Client: The target is a DUF5679 domain-containing protein from Bacillota: MEAYKKWTAIPKESRKKIMSNVYCVNCSDAVTITNFTVKNDAYGILLKGECRTCGGRVARLVEMV

The starting antibody Fv, numbered sequentially along each chain, is: VH: EVQLVESGGGLVQPGGSLRLSCAASGFTFSNYFMHWVRQAPGKGLEWVAGINPKSGRTYYADSVKGRFTISADTSKNTAYLQMNSLRAEDTAVYYCARLEKNGYHSFAYWGQGTLVTVSS VL: DIQMTQSPSSLSASVGDRVTITCRASQDVDDLLAWYQQKPGKAPKLLISWAYRLQSGVPSRFSGSGSGTDFTLTISSLQPEDFATYYCQQGDDLPYTFGQGTKVEIK

Backbone model:
Amino acid sequence: MEAYKKWTAIPKESRKKIMSNVYCVNCSDAVTITNFTVKNDAYGILLKGECRTCGGRVARLVEMV
Amino acid sequence: EVQLVESGGGLVQPGGSLRLSCAASGFTFSNYFMHWVRQAPGKGLEWVAGINPKSGRTYYADSVKGRFTISADTSKNTAYLQMNSLRAEDTAVYYCARLEKNGYHSFAYWGQGTLVTVSS
Amino acid sequence: DIQMTQSPSSLSASVGDRVTITCRASQDVDDLLAWYQQKPGKAPKLLISWAYRLQSGVPSRFSGSGSGTDFTLTISSLQPEDFATYYCQQGDDLPYTFGQGTKVEIK
């Protein structure tokens, strides 16, 4: 299944929580991911994008079947 | 401070069984995948198995599928590796390891290792 | 499985030398590439994650570069404590796979 379809199958409220709870090493905190792509990952899907606060690279794993 | 402490290694005959334990502390155990990585004497590193303690999902290298079972007990902050039908090629130091972050796919934390020797 | 080919397998260098170790993946692993240092009798220590990102507490003489299939670990000025074996590891797909290691010996 295409990674984007897996992502959009997640309820909107859950997607918002995931997007706003992404660890940024530069900020040492949870941040909002922006300008991200969704790719298939061995554990499910991986969001890869930018920290809204510092612009640094961030990623968030979403485990699924 | 993150700490991982392995135990349960020893000498076992081919076809035998051992159970390894990895006691974890210094982090919210259920939030991080736990892994086993092994190293045969004088050789490189080989990933063996992983588990997400929150979901209970497990992942295995082909070389151990059907013989090894990874599990986790979140009430004890402990991961386990049940090793059955052991072979000489399973002889290695077994490390418990945790990813830096689940999506970063790099092992930031390691235990001291526990030696498993499979020999007649 | 993604094969990781590391070179050289061993090298000898003097304190102060610039040391370069390469790692090649059998397929594109994006930037999901880590470097480890391992000393005899010890667990591996993560030096670099995401091809470039230096771990906390790791000296700035260590650096990583590359993306896709070709990656490099550089030690800009080798120190006596850098005598160790170095491994690369891809994190793009399971099974996670490691290079065969590069043993760095000090002349």
């Amino acid at each position: 299944m295409e990674a984007y379809k897996k992502w959009t199958a997640i309820p909107k409220e859950s997607r918002k929580k995931i997007m706003s709870n992404v660890y940024c090493v530069n900020c040492s905190d949870a941040v909002t991911i922006t300008n991200f792509t969704v790719k298939n990952d061995a554990y499910g899907i991986l969001l890869k994008g930018e920290c809204r606060t510092c612009g640094g690279r961030v990623a968030r794993l979403v485990e699924m079947v | 401070e993150v700490q991982l402490v392995e135990s349960g290694g020893g000498l076992v005959q081919p076809g035998g069984s051992l159970r390894l334990s990895c006691a974890a502390s210094g982090f919210t155990f259920s939030n991080y995948f736990m892994h086993w990585v092994r190293q045969a004497p004088g050789k490189g590193l080989e990933w063996v198995a992983g588990i997400n303690p929150k979901s209970g999902r497990t992942y295995y290298a082909d070389s151990v599928k059907g013989r090894f079972t990874i599990s986790a007990d979140t009430s004890k902050n402990t991961a386990y590796l049940q090793m059955n039908s052991l072979r000489a090629e399973d002889t290695a130091v077994y490390y418990c390891a945790r990813l830096e972050k689940n999506g970063y796919h790099s092992f930031a934390y390691w235990g001291q290792g526990t030696l498993v020797t499979v020999s007649s | 499985d993604i094969q990781m080919t590391q070179s050289p397998s061993s090298l000898s260098a003097s304190v102060g030398d610039r040391v370069t170790i390469t790692c090649r993946a059998s397929q594109d692993v994006d930037d999901l590439l880590a470097w480890y240092q391992q000393k005899p009798g010890k667990a591996p220590k993560l030096l670099i994650s995401w091809a470039y990102r230096l771990q906390s507490g790791v000296p700035s003489r260590f650096s990583g570069s590359g993306s896709g299939t070709d990656f490099t670990l550089t030690i800009s000025s080798l120190q006596p404590e850098d005598f160790a074996t170095y491994y690369c590891q891809q994190g793009d797909d399971l099974p996670y796979t490691f290079g065969q290691g590069t043993k760095v010996e000090i002349k």

Consultant: The structures and binding effects here are all computed estimates, which only experiments could confirm.

Client: The first candidate is H:Lys101Tyr + H:Gly103Trp, in CDR-H3. The lysine packs on target Tyr23, and the glycine grazes target Leu46, Ala59 and Leu61. How would you describe the impact on binding?

Consultant: Negative, the predictions say. No reliable pose emerges, so there are no new contacts to read. Two large rings may crowd the loop, but neither edit can be blamed individually.

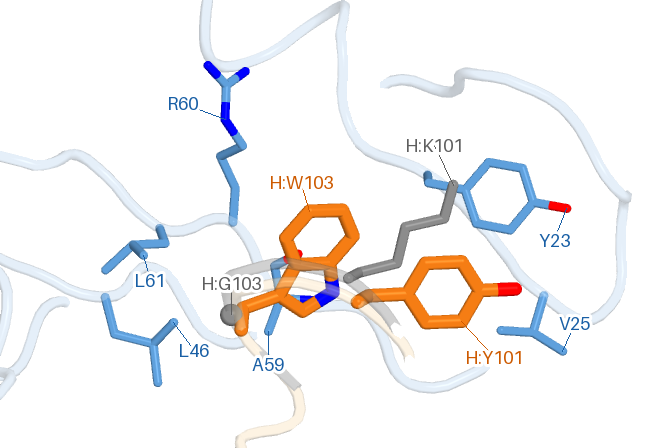
H:Lys101Tyr + H:Gly103Trp near target Tyr23, Leu46, Ala59 and Leu61, with old side chains gray, new ones orange and target residues blue. The close-ups each come from a single predicted structure, whose polar contacts are dashed; the text counts only contacts that most of the models share.

Client: H:Arg57 in CDR-H2 forms a salt bridge with target Glu63, and L:Asp92 in CDR-L3 forms one with target Lys39. Would H:Arg57Asp + L:Asp92Tyr be a gain or a loss?

Consultant: A predicted loss, with the binder's placement uncertain. The pair removes two charge partners and could put an acid beside Glu63, a plausible source of repulsion.

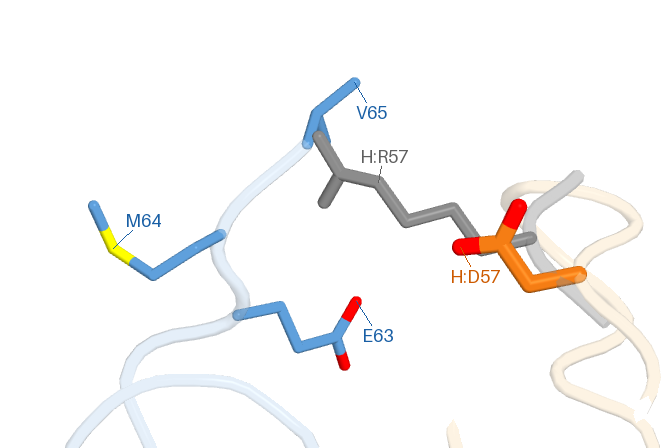
H:Arg57Asp with target Glu63, Met64 and Val65.

Client: In CDR-H3, H:Lys101 packs on target Tyr23, while H:His105 hydrogen-bonds to target Asp41 and packs on Tyr43. Is H:Lys101Tyr + H:His105Ala a poorer binder than the parent sequence?

Consultant: Yes, a far poorer one by prediction, with no trustworthy pose. Alanine cannot supply the histidine's hydrogen bond or ring, which may matter, though the tyrosine could contribute too.

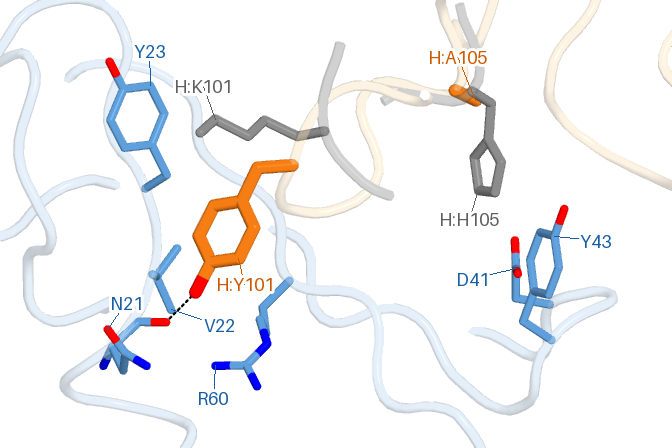
H:Lys101Tyr + H:His105Ala with target Tyr23, Asp41 and Tyr43.

Client: In CDR-L1, L:Asp30 pairs with target Lys48, and L:Asp31 with target Lys48 and Arg57. How would binding shift with L:Asp30Pro + L:Asp31Glu?

Consultant: It is expected to weaken greatly, and the model settles on no dependable arrangement. Proline removes a charge and constrains the backbone, while glutamate moves the other charge outward. Either could upset the match to this basic patch.

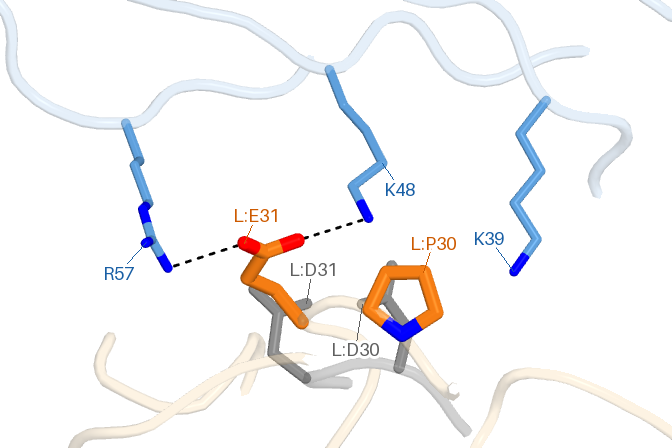
L:Asp30Pro + L:Asp31Glu with target Lys39, Lys48 and Arg57.

Client: L:Tyr96 in CDR-L3 packs on and hydrogen-bonds to Tyr43, in a target loop. Is binding gained or reduced with L:Tyr96His?

Consultant: Gained, in the model, so this becomes the parent sequence. Histidine keeps both interactions, H:His35 now packs on Tyr43, and L:Asp30 adds a salt bridge to target Lys39. The smaller polar ring may let Tyr43 settle more snugly between the chains.

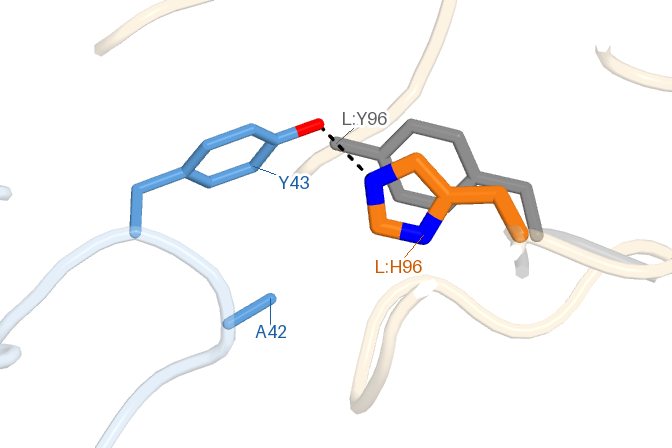
L:Tyr96His with target Ala42 and Tyr43.

Client: L:Tyr52 in CDR-L2 packs on and hydrogen-bonds to Arg57, on a target strand. Is binding impaired by L:Tyr52Asp?

Consultant: Not at all; it is predicted to improve, and the edit is carried forward. Aspartate forms a salt bridge with Arg57, and L:Trp50 gains a backbone hydrogen bond to it. The charge pairing seems to outweigh the lost ring, even though the positive L:Arg53 now lies near that arginine.

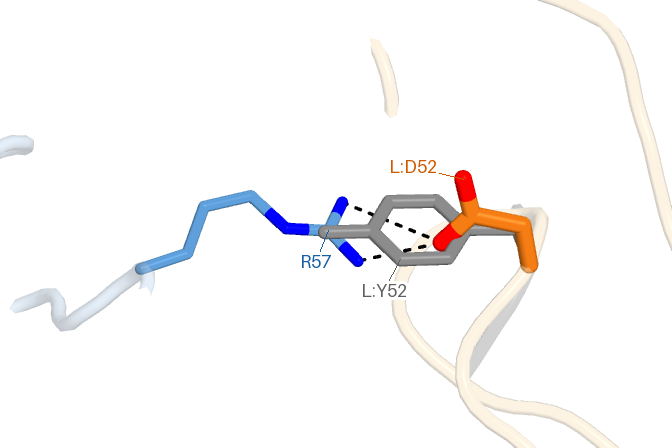
L:Tyr52Asp with target Arg57.

Client: H:His35 in CDR-H1 now packs on target Tyr43. What is the impact of H:His35Leu?

Consultant: Strongly negative, by prediction. Leucine makes no lasting target contact. A flat, polar ring may shape the space around Tyr43 in a way that a branched hydrocarbon cannot.

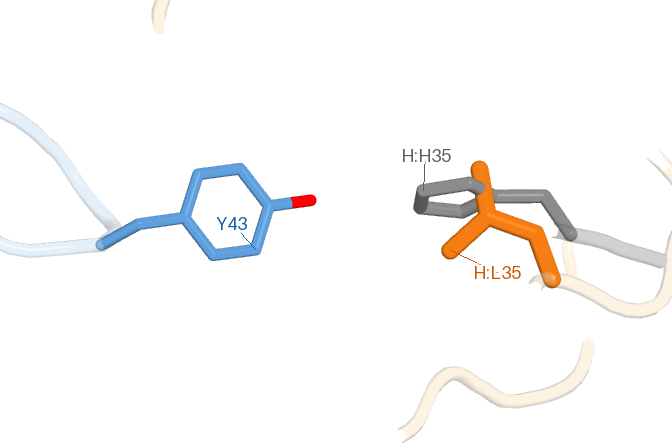
H:His35Leu with target Tyr43.

Client: In the current parent sequence, H:Lys101 has no stable target contact. Would H:Lys101Arg be a gain or a loss?

Consultant: Neither, as computed, so lysine stays. Arginine only brushes target Asn21. Both are long, flexible and positive, which probably makes them interchangeable here.

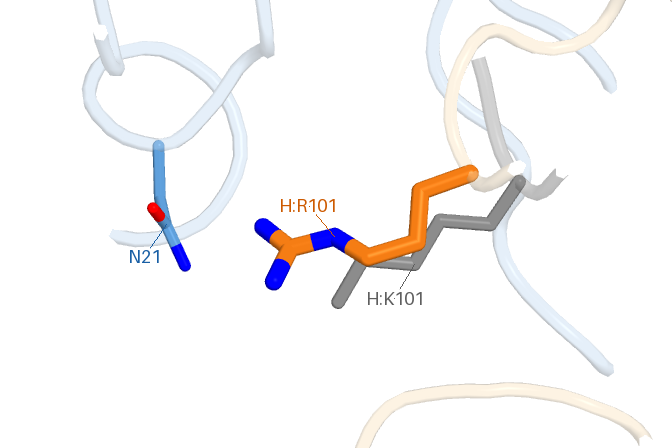
H:Lys101Arg with target Asn21.

Client: In CDR-H3, H:Gly103 lightly touches target Leu46 and Ala59, and H:Tyr104 now only skims target Val25. Is H:Gly103Pro + H:Tyr104Thr a poorer binder than the parent sequence?

Consultant: No, it is predicted to be a better one, and both edits are kept. Proline packs on target Leu46, Ala59 and Arg60, while threonine has no persistent contact. L:Arg53 loses a hydrogen bond to the backbone of target Arg57, but also its like-charge approach to that residue. Proline may fill a shallow, largely nonpolar patch and stiffen the loop, although the credit belongs to the pair.

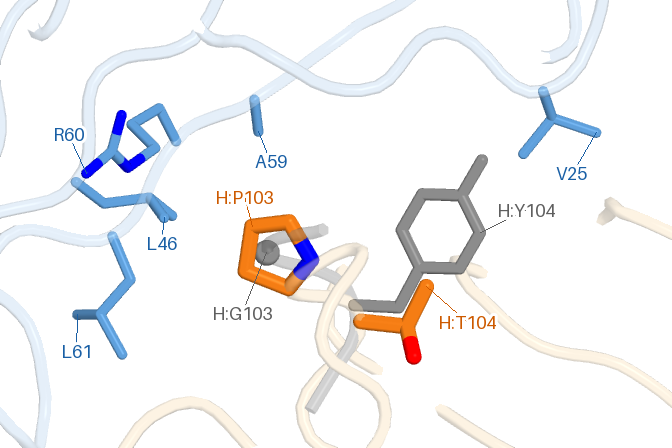
H:Gly103Pro + H:Tyr104Thr with target Val25, Leu46, Ala59 and Arg60.

Client: L:Asp31 bridges target Lys48 and Arg57, and L:Arg53 in CDR-L2 grazes target Val25 and Arg57. How would binding shift with L:Asp31Glu + L:Arg53Lys?

Consultant: It would weaken sharply, according to the model. Lysine packs on Val25, but glutamate pairs only with Lys48, and H:Arg57 loses its salt bridge to target Glu63. Both edits conserve charge, so geometry probably matters. L:Asp31Glu has now appeared in two unfavorable pairs, though never alone.

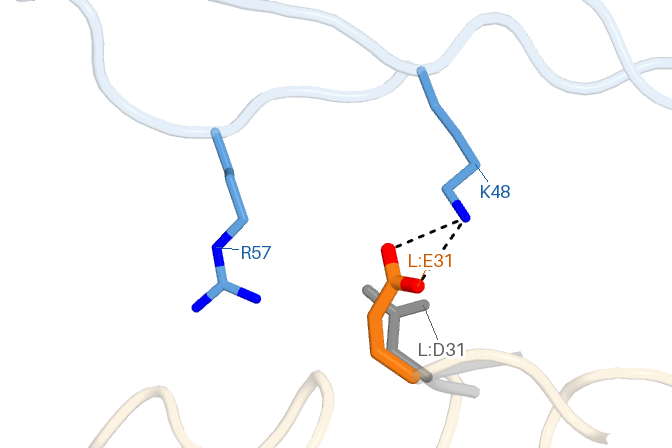
L:Asp31Glu with target Lys48 and Arg57.

Client: L:Asp52 has its salt bridge to target Arg57. Is binding gained or reduced by the reversion L:Asp52Tyr?

Consultant: Reduced, in the prediction, so aspartate stays. The restored tyrosine hardly reaches Arg57. Testing the swap in both directions supports a preference for negative charge here.

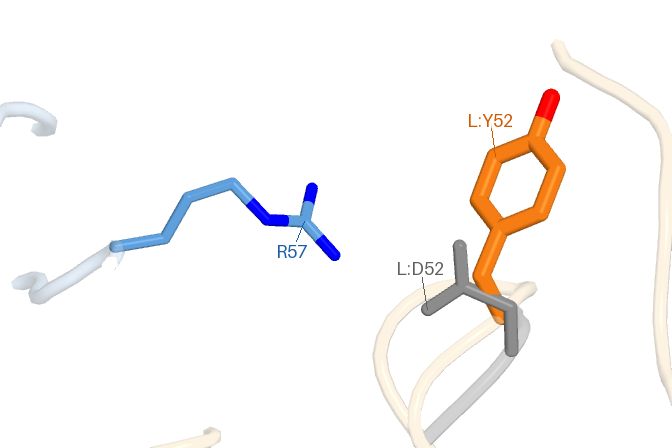
L:Asp52Tyr with target Arg57.

Client: H:Phe33 in CDR-H1 packs on target Tyr43, Leu61 and Glu63, and H:Leu99 in CDR-H3 packs on Tyr43. Is binding impaired by H:Phe33Tyr + H:Leu99Met?

Consultant: Yes, it is modelled as impaired. Both new residues pack on Tyr43, and the tyrosine keeps Leu61 and hydrogen-bonds to Glu63. H:Asn102 and L:Arg53 gain hydrogen bonds to the target backbone. However, H:Tyr59 loses its bond to Glu63, H:Pro103 stops packing on target Leu46 and Ala59, and L:Arg53 again approaches the like charge of target Arg57. The new hydroxyl may merely displace an existing partner, but the edits are not separated.

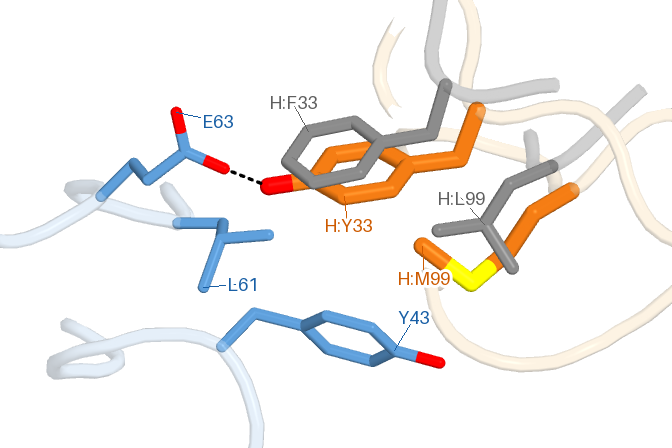
H:Phe33Tyr + H:Leu99Met with target Tyr43, Leu61 and Glu63.

Client: H:Asn102 in CDR-H3 makes glancing contact with target Tyr23, Val25 and Ala59. How would you describe the impact of H:Asn102Met?

Consultant: Negligible, by prediction, so asparagine remains. Methionine packs on Val25, and H:Pro103 picks up target Leu61. The contacts do not explain why this extra packing brings no benefit.

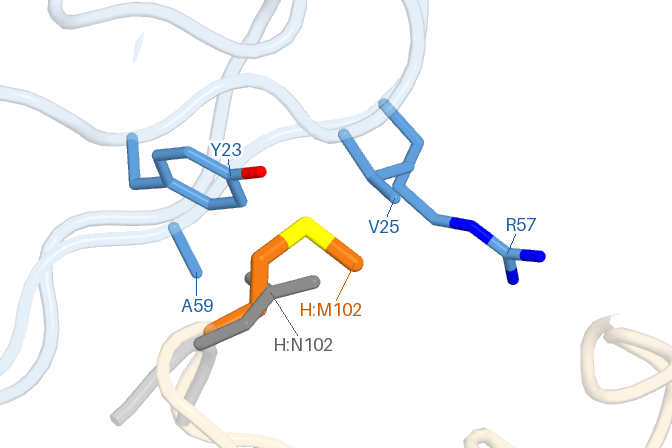
H:Asn102Met with target Tyr23, Val25 and Ala59.

Client: H:Leu99 packs on target Tyr43. Would H:Leu99Phe be a gain or a loss?

Consultant: A computed gain, giving a new parent sequence. Phenylalanine also packs on Tyr43, while H:His35 ceases to. H:Lys101 now packs on target Tyr23, and H:Asn102 hydrogen-bonds to that residue's backbone. An aromatic ring may fit Tyr43 better and help position the rest of the loop.

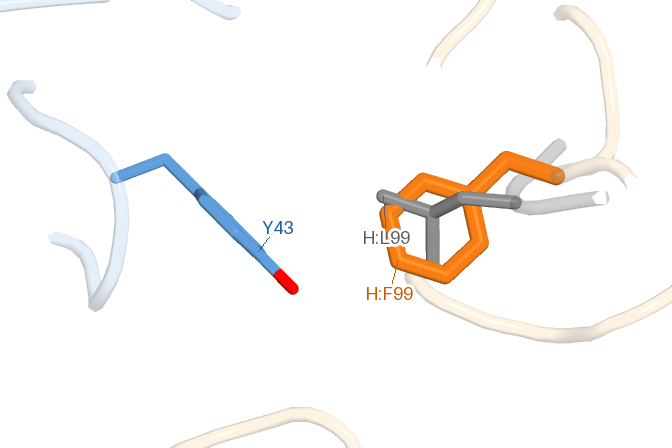
H:Leu99Phe with target Tyr43.

Client: H:Tyr59 in CDR-H2 packs on target Tyr43 and hydrogen-bonds to target Glu63. Is H:Tyr59Ile a poorer binder than the parent sequence?

Consultant: Yes, it is expected to be much poorer. Isoleucine holds no steady contact, and the pose shifts. H:Asn52 stops packing on Glu63, H:Ser55 loses its bond to it, and H:Phe33 leaves target Leu61. New contacts from H:His35 to Tyr43, and from H:Lys101 to Leu61 and Glu63, do not compensate. Tyrosine's ring and hydroxyl probably anchor two sites at once.

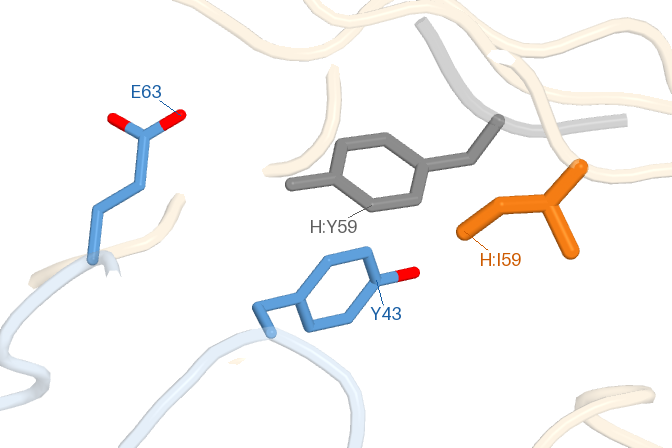
H:Tyr59Ile with target Tyr43 and Glu63.

Client: H:His105 hydrogen-bonds to target Asp41 and packs on it and Tyr43. How would binding shift with H:His105Ala alone?

Consultant: It is predicted to weaken greatly. Alanine keeps no regular contact, H:Lys101 and H:Asn102 lose their hold on target Tyr23, and H:Pro103 no longer packs on target Leu46. This isolates an edit from the earlier pair and suggests that the histidine braces much of CDR-H3.

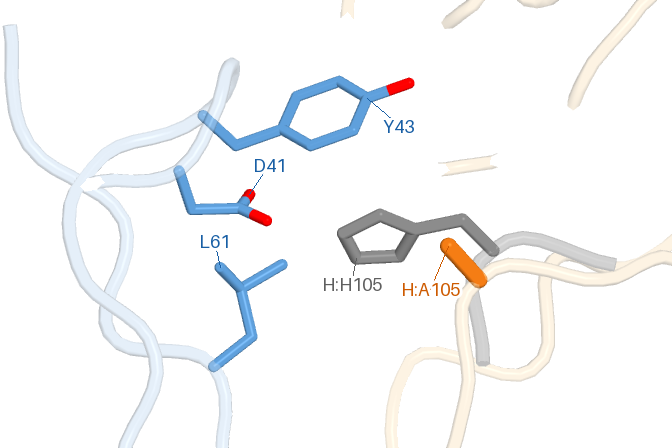
H:His105Ala with target Asp41, Tyr43 and Leu61.

Client: H:Lys101 packs on target Tyr23. Is binding gained or reduced with H:Lys101Trp?

Consultant: Greatly reduced, in the model. Tryptophan finds no stable contact. Since arginine is tolerated and tyrosine appears only in unfavorable pairs, the position seems to prefer a flexible, positive side chain to a bulky ring.

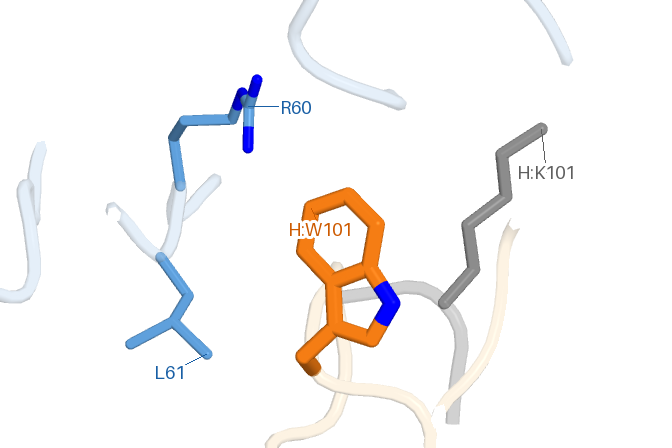
H:Lys101Trp with target Arg60 and Leu61, the old binder laid onto the new pose.

Client: Which design comes out best overall?

Consultant: The one carrying H:Leu99Phe + H:Gly103Pro + H:Tyr104Thr + L:Tyr52Asp + L:Tyr96His. It is predicted to bind far better than the start, with a confidently modelled interface. Its sequence is: VH: EVQLVESGGGLVQPGGSLRLSCAASGFTFSNYFMHWVRQAPGKGLEWVAGINPKSGRTYYADSVKGRFTISADTSKNTAYLQMNSLRAEDTAVYYCARFEKNPTHSFAYWGQGTLVTVSS VL: DIQMTQSPSSLSASVGDRVTITCRASQDVDDLLAWYQQKPGKAPKLLISWADRLQSGVPSRFSGSGSGTDFTLTISSLQPEDFATYYCQQGDDLPHTFGQGTKVEIK

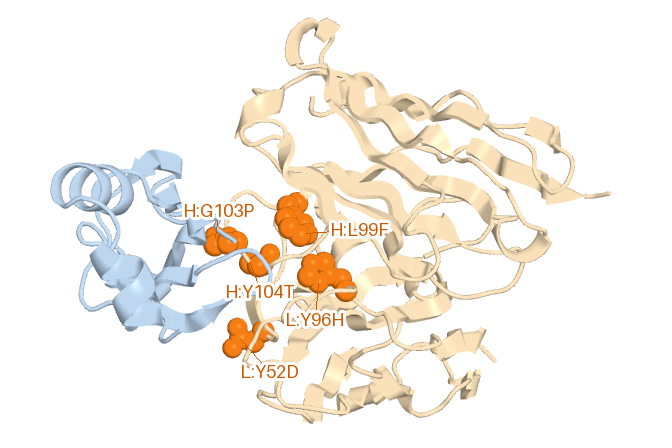
The whole final complex, with the target pale blue, the binder pale orange and the side chains that differ from the start as orange spheres.

Client: What does this target want from a binder?

Consultant: The predictions favor rings around target Tyr43: H:Phe33, H:Tyr59, H:Phe99, H:His105 and L:His96, with L:Leu94 packing alongside. H:Tyr59 and H:His105 also supply hydrogen bonds to target Glu63 and Asp41. H:His35 is worth retaining, though it no longer packs directly.

They also favor complementary charge. Aspartates at L:30, L:31 and L:52 meet target Lys39, Lys48 and Arg57, while H:Arg57, H:Asn52 and H:Ser55 gather around target Glu63. Along the target's strands, L:Trp50 covers Arg57 to Ala59, and the compact H:Pro103, introduced with H:Thr104, rests on Leu46, Ala59 and Arg60. H:101 appears best kept long and positive.

The predictions argue against replacing H:His35, H:Tyr59 or H:His105 with aliphatic residues, putting a large ring at H:101, or removing the charge at L:52. Less certainly, because the evidence comes from paired edits, they discourage lengthening L:Asp31, reversing the charge of H:Arg57 and adding a hydroxyl to H:Phe33.